# Design review of a minibinder for a Rotaria pentatricopeptide repeat protein

The target is a pentatricopeptide repeat-containing protein from Rotaria, possibly a single domain of it.

Target sequence: MSEEALDLFEQMHLNLNNITYSIVFNACAQLANDRAMKIGKQLLDEMPNNYRNDNTVLNSAIHMLMKFGDVQGAERIFNLIKKKDIITYGAMMKGNFY

The site is mostly helical. It runs from an acidic first helix bearing Phe9, through a loop at His13 to Leu16, to a hydrophobic surface that includes Ile23, Leu31 and Ile39. The binder is a 90-residue helical minibinder.

Starting sequence: MSEEEKIKKKAKQYIDIIELLMEIMSDDEGNEEAINYLKQLKKYLKEDNIEKVKKIARPIKAAFRKLIPDASENMAALMETIIKFLDKIE

The predicted pose of the binder on its target:
């Protein structure tokens, strides 16, 4: 394994911050196809615990899961948010139509 | 997890981001050049070919900067994510 490949992937790891996860979850929600569902759920599962207190990230994850039709998953995240905001409730409402 | 497994996981995350962007872009005309660059970037990342990634970084960033003003919010955000990644490997 080359040192250049290791350096590249270390930089890639540093680039996946809380903002990046929110962006990806929003893009997955927009697409809402089978590939987006696999990618979005896997990235949510892999997301570091230190980002799991960020309302922006969690609201985007709720929105994504509701667009996928995964109401139970969305409810689990909703219940973890200590201080829900208007976007949190809006994310649950938008997906309720299916 | 071995070092090789960590590298494959990190590469997969960016490859997934590239795939999402290409799917969003395929709905619009005029994105063909950028989609072709993204296919090349995906290939080079799968091959661990950092030299070729470095060579296509500037053309990709130039193409994205032309598209971002008219791009949807999600498309622009994904493009900016890839630009920031490419800035770090130059």
């Amino acid at each position: 394994m080359s040192e250049e490949a290791l350096d590249l992937f270390e930089q890639m790891h540093l680039n996946l911050n809380n903002i990046t996860y929110s962006i990806v979850f929003n893009a997955c929600a927009q697409l809402a196809n089978d590939r987006a569902m696999k990618i979005g759920k896997q990235l949510l599962d892999e997301m570091p615990n230190n980002y799991r207190n960020d309302n922006t990230v969690l609201n985007s994850a709720i929105h994504m899961l509701m667009k996928f039709g995964d109401v139970q998953g969305a409810e689990r995240i909703f219940n973890l948010i200590k201080k829900k905001d208007i976007i949190t409730y809006g994310a649950m409402m938008k997906g309720n139509f299916y | 997890m071995s070092e090789e497994e960590k590298i494959k996981k990190k590469a997969k995350q960016y490859i997934d981001i590239i795939e999402l962007l290409m799917e969003i872009m395929s709905d619009d005309e005029g994105n063909e050049e950028a989609i072709n660059y993204l296919k090349q970037l995906k290939k080079y990342l799968k091959e661990d070919n950092i030299e070729k990634v470095k060579k296509i970084a500037r053309p990709i960033k130039a193409a994205f900067r032309k598209l971002i003003p008219d791009a949807s919010e999600n498309m622009a955000a994904l493009m900016e994510t890839i630009i920031k990644f490419l800035d770090k490997i130059e």

Every structure here is predicted, and every binding outcome is inferred from those predictions, not measured. Each variant mutates the working design, the best binder so far, and is compared with it.

1. Leu20Ile with Lys88Gln makes the starting design less likely to bind, by the model. On binder helix 1, Ile20 meets the same target residues as leucine: Cys28, Leu31, Ala36 and Ile39. Position 88, on helix 4, remains at the fringe, while binder Asn74 loses a hydrogen bond to the backbone of target Asn26. Neither mutation can be blamed separately.

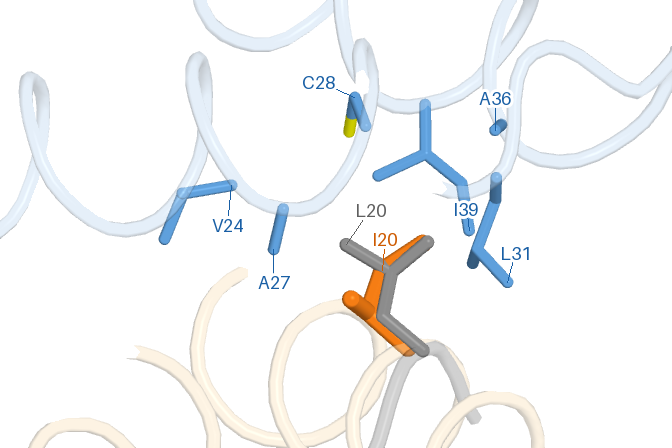
Leu20Ile among target Cys28, Leu31, Ala36 and Ile39, with the old side chain gray, the new one orange and the target residues blue. In every panel, a dashed line is a polar contact in that particular model; the description keeps to bonds found in a majority of the models.

2. Thr81Gln lowers the modelled likelihood of binding. The helix 4 threonine only grazes target Thr20 and Ile23, whereas glutamine hydrogen-bonds to Thr20. That bond may not repay the cost of immobilizing a longer polar side chain and stripping away its water.

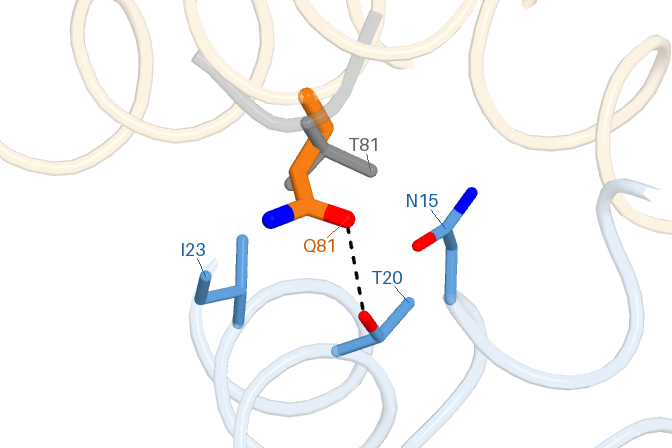
Thr81Gln beside target Asn15, Thr20 and Ile23.

3. With Leu20Ile, Ile24Leu and Lys88Gln, the model finds binding less likely. Ile20 keeps its partners, position 24 exchanges target Ala27 for Gln30 while holding Leu31, and Gln88 merely skims the target loop. Binder Asn74, Leu78 and Ile89 each lose a contact, suggesting that helix 4 sits less well.

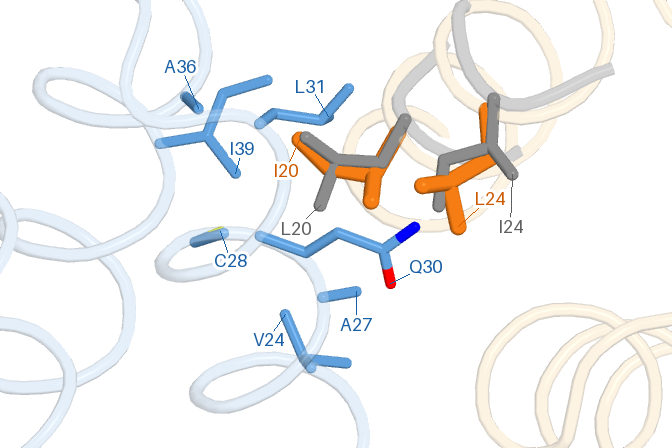
Leu20Ile and Ile24Leu with target Ala27, Gln30, Leu31 and Ile39.

4. Glu3Arg is more likely to bind, by the model, and becomes the working design. The glutamate, near the start of binder helix 1, lies close to the like charge of target Glu10. Arginine instead forms salt bridges with target Glu3, Asp7 and Glu10 and rests against Leu6. Complementing this acidic patch plausibly outweighs the contacts lost elsewhere.

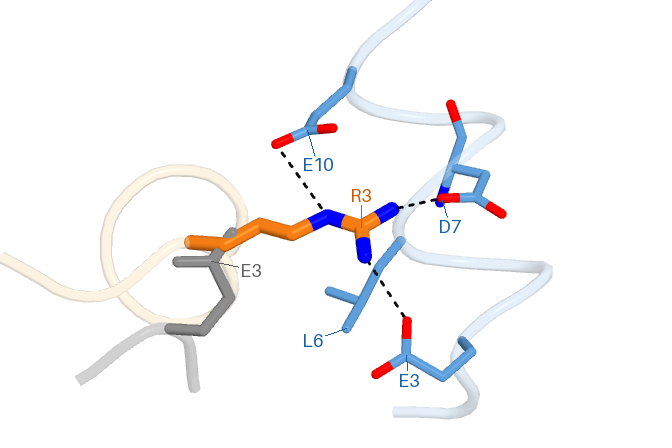
Glu3Arg with target Glu3, Leu6, Asp7 and Glu10.

5. Lys10Val and Ile24Leu together raise the predicted likelihood of binding, and both are carried forward. Val10, on helix 1, lies against target Leu14 and Asn15 as lysine does, while Leu24 keeps target Gln30 and Leu31 but releases Ala27. Binder Asn74 picks up Ala27 and a bond to the target Asn26 backbone, and binder Lys88 reaches target Leu14. The benefit may come from better seating of helix 4, though it cannot be assigned to either mutation.

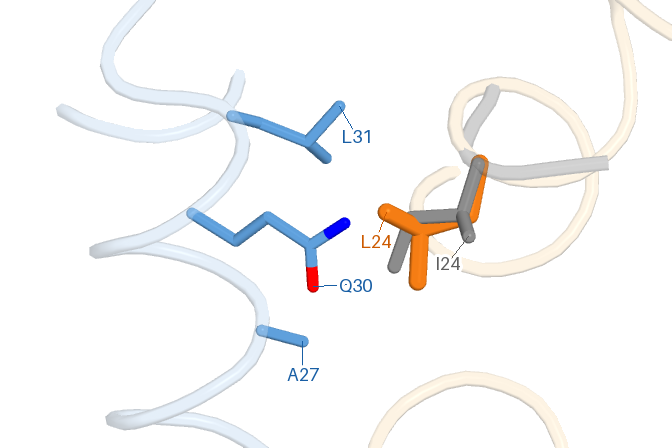
Ile24Leu next to target Ala27, Gln30 and Leu31.

6. Lys88Glu leaves the binder less likely to bind in the model. Both side chains touch target Leu14, but only lysine hydrogen-bonds to the backbone of target His13. Glutamate cannot donate to a backbone carbonyl, which probably contributes to the decline.

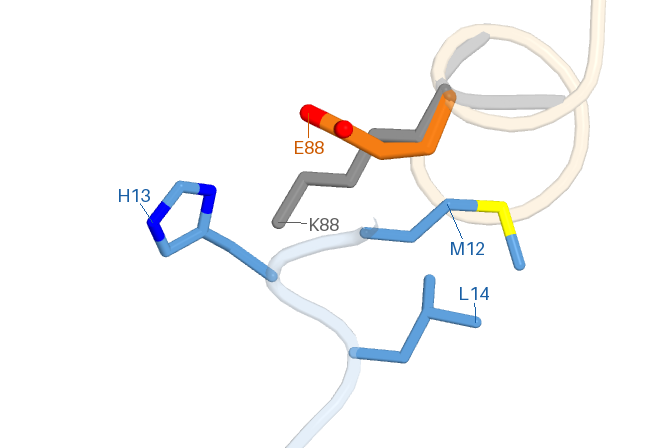
Lys88Glu alongside target Met12, His13 and Leu14.

7. Ile50Val is far less likely to bind, by the model. On binder helix 3, isoleucine touches target Ala5, and the smaller valine adds target Glu4 and Leu8. However, binder Tyr14 and Lys88 lose their hydrogen bonds to the target loop's backbone, and binder Ile17 leaves target Leu16. Removing a methyl group may shift the fit at the loop's expense.

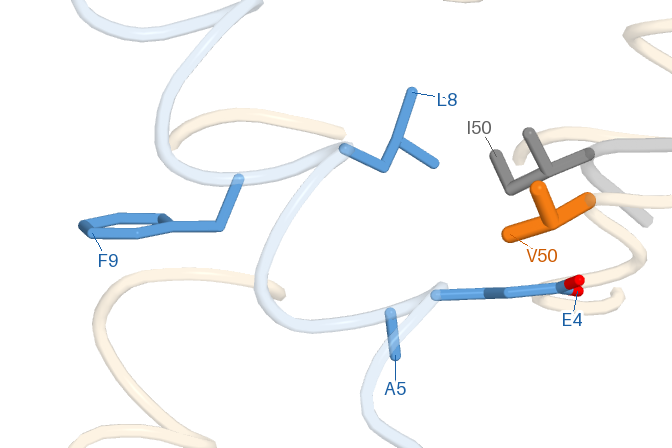
Ile50Val with target Glu4, Ala5, Leu8 and Phe9.

8. Glu51Lys plus Ala77Leu leaves the predicted chance of binding about the same, and the pair is not adopted. Lys51, on helix 3, brushes target Glu4, where glutamate has no stable partner. Leu77, on helix 4, meets target Ile23 just as alanine does. New contacts elsewhere with target Met1 and Leu8 bring no evident benefit.

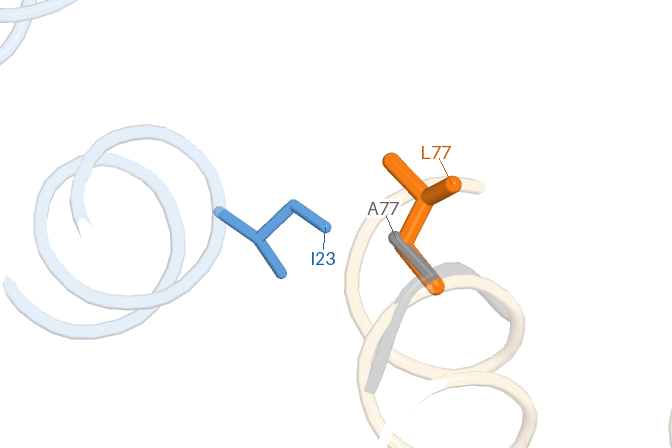
Ala77Leu beside target Ile23.

9. Pro59Glu is about as likely to bind as the working design, by the model, and is not kept. Neither residue at this helix 3 position makes lasting contact with the target, which fits the neutral result.

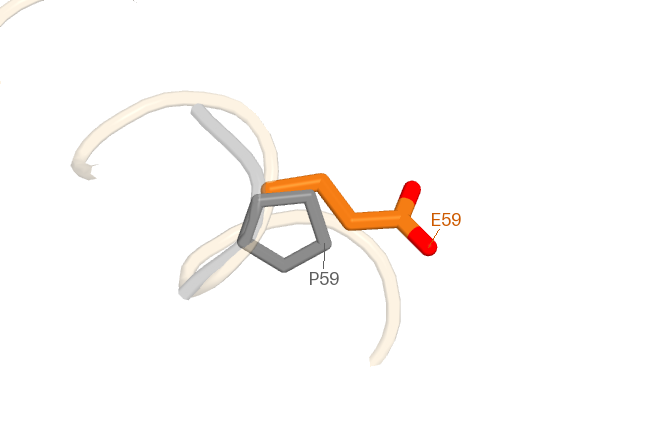
Pro59Glu, with no target residue near enough to draw.

10. Combining Ser72Gly, Thr81Gln and Lys88Gln makes predicted binding less likely. Position 72, in a binder loop, stays out of the interface, and Gln81 bonds to target Thr20. Gln88 trades lysine's bond to the target His13 backbone for one to Asn15. Binder Tyr14 loses its bond to target Leu14, and binder Ile17 its contact with Leu16, so a loosened hold on the target loop may outweigh the additions.

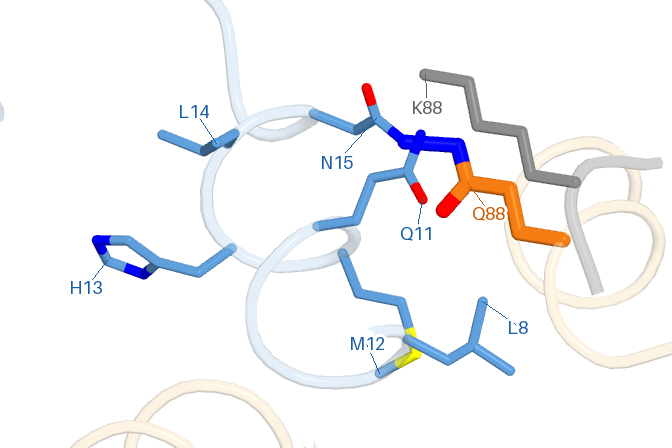
Lys88Gln near target His13, Leu14 and Asn15.

11. The model rates Leu20Ile, Thr81Gln and Lys88Gln together as much less likely to bind. Ile20 keeps the same neighbors and Gln81 bonds to target Thr20, but Gln88 touches target His13 without the backbone bond. Binder Asn74 also loses its bond to target Asn26, as in both earlier Ile20 variants, and binder Leu78 parts from target Ala27. Isoleucine's branching near the backbone might disturb the fit, although Gln88 accompanies it each time.

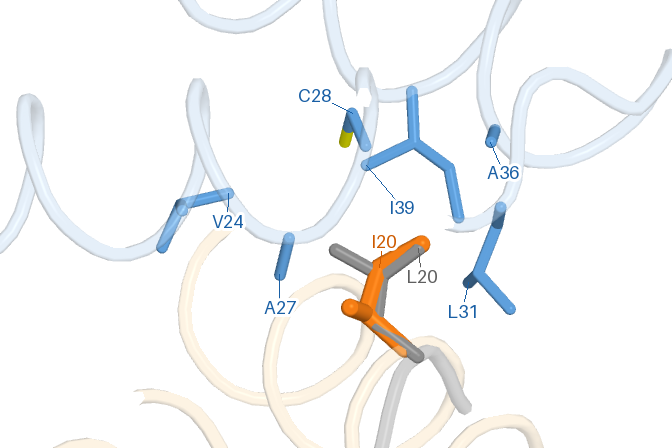
Leu20Ile amid target Ala27, Cys28, Leu31, Ala36 and Ile39.

12. Leu21Phe, Pro69Gly and Thr81Gln sharply reduce the modelled likelihood of binding. Binder positions 21 and 69 have no persistent target contact before or after, and Gln81 again bonds to target Thr20. Binder Val10 and Tyr14 gain target His13 and Met12, while interactions with Leu14 and Leu16 are lost. A bulky ring or flexible glycine could alter the binder's own fold, but the contacts do not identify the cause.

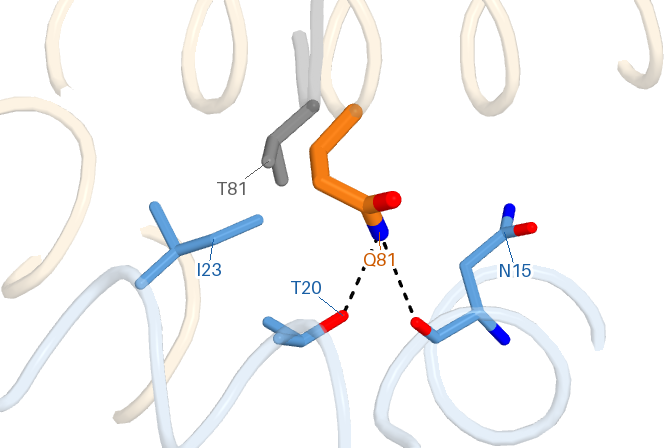
Thr81Gln with target Asn15, Thr20 and Ile23 nearby.

13. Thr81Gln paired with Lys84Gln is less likely to bind, according to the model. Gln81 makes its usual bond to target Thr20, and position 84, previously without a partner, grazes target Asn15. Despite gains at target Gln42 and Met12, binder Lys88 loses target His13 and Leu14, and binder Ile17 loses Leu16. Again the cost appears to fall on the loop.

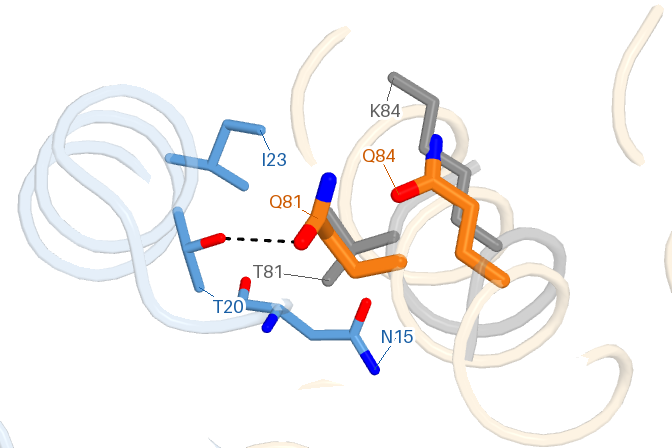
Thr81Gln and Lys84Gln near target Asn15, Thr20 and Ile23.

14. The reversion Arg3Glu leaves the modelled chance of binding essentially unchanged, so Arg3 stays. Salt bridges to target Asp7 and Glu10 give way to a like charge near Glu10. These contacts do not explain the neutral result, and arginine's earlier advantage may depend on the surrounding sequence.

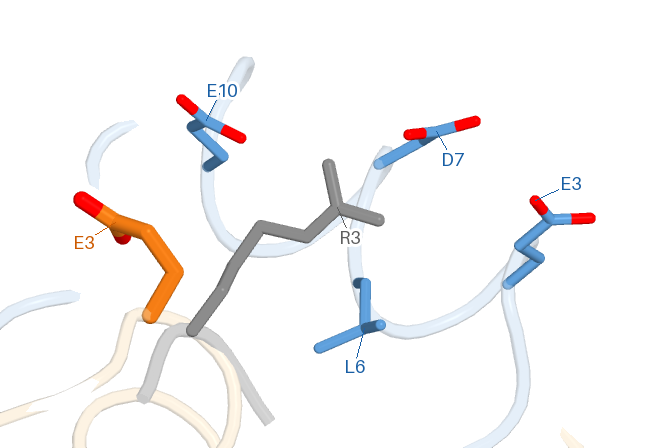
Arg3Glu beside target Glu3, Leu6, Asp7 and Glu10.

15. With Lys6Gln, Ala11Leu and Ala77Leu, binding becomes more likely in the model, and all three enter the working design. On helix 1, position 6 stays clear of the target, while Leu11 reaches target Phe9, which alanine here does not. Position 77 keeps target Ile23, and binder Lys8 gains target Met1. Covering the aromatic ring with leucine is the most plausible explanation, since Ala77Leu belongs to a neutral pair in variant 8, but Ala11Leu is not tested alone.

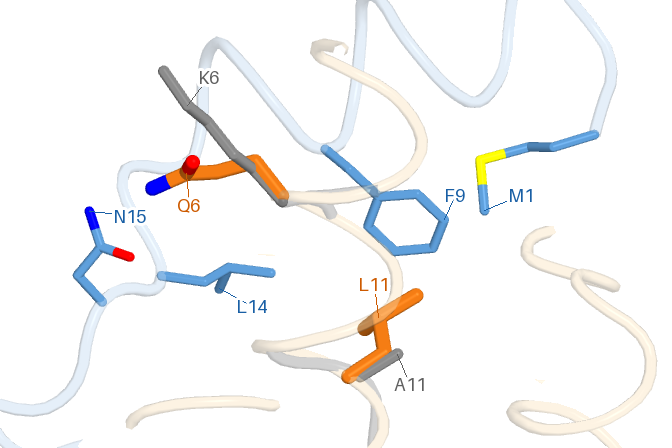
Ala11Leu and Lys6Gln with target Met1, Phe9, Leu14 and Asn15.

16. Ile7Leu, Val10Ala and Asp48Asn yield a design far less likely to bind, by the model. Leu7 retains target Leu6, Phe9 and Glu10 but loses Met1, and Ala10 retains target Leu14 but loses Asn15. Asn48, in a binder loop, keeps target Met1 and adds Ala5, while binder Arg3 slips off target Leu6. Thinner packing along helix 1 may be responsible, though the three effects cannot be separated.

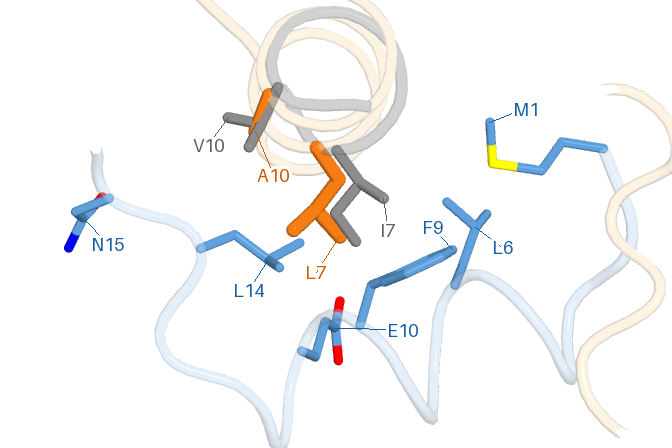
Ile7Leu and Val10Ala with target Met1, Leu6, Phe9, Glu10, Leu14 and Asn15.

The best design overall is variant 15, which carries Glu3Arg, Lys6Gln, Lys10Val, Ala11Leu, Ile24Leu and Ala77Leu. By the model, it is far more likely to bind than the starting design, and its interface is predicted with confidence.

Final sequence: MSREEQIKKVLKQYIDIIELLMELMSDDEGNEEAINYLKQLKKYLKEDNIEKVKKIARPIKAAFRKLIPDASENMALLMETIIKFLDKIE

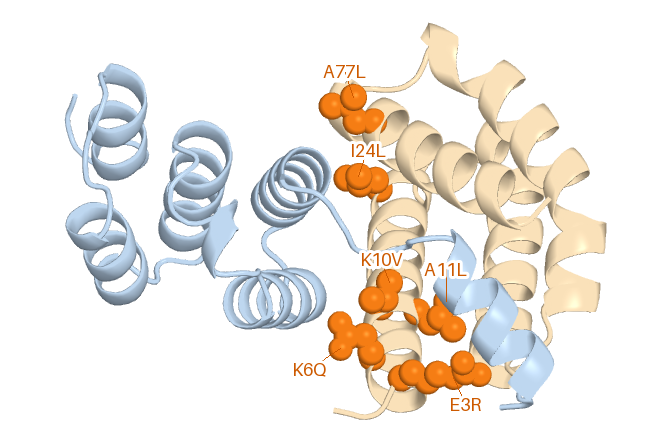
The whole final complex, with the target pale blue, the binder pale orange and side chains that differ from the start as orange spheres.

The predictions favor a hydrophobic stripe along binder helix 1: Ile7 and Leu11 against target Phe9; Val10, Tyr14 and Ile17 along the target loop; and Leu20 and Leu24 around target Leu31. Polar residues border it, with binder Gln13 bonding to target Glu46, and binder Glu19 and Glu23 pairing with target Arg35, although no variant tests these three. Arginine at binder position 3 suits the acidic patch but appears dispensable.

Elsewhere on the binder, the predictions favor isoleucine over valine at 50, threonine over glutamine at 81, and lysine at 88 as a donor to the target His13 backbone. Binder Leu77 and Leu78 cover target Ile23, and binder Asn74 bonds to target Gln30. The modelled results argue against glutamate at 88, Ile20 combined with Gln88, and Leu7 combined with Ala10 and Asn48. Most consistently, they disfavor gaining new contacts at the price of the hold on the target's His13 to Leu16 loop.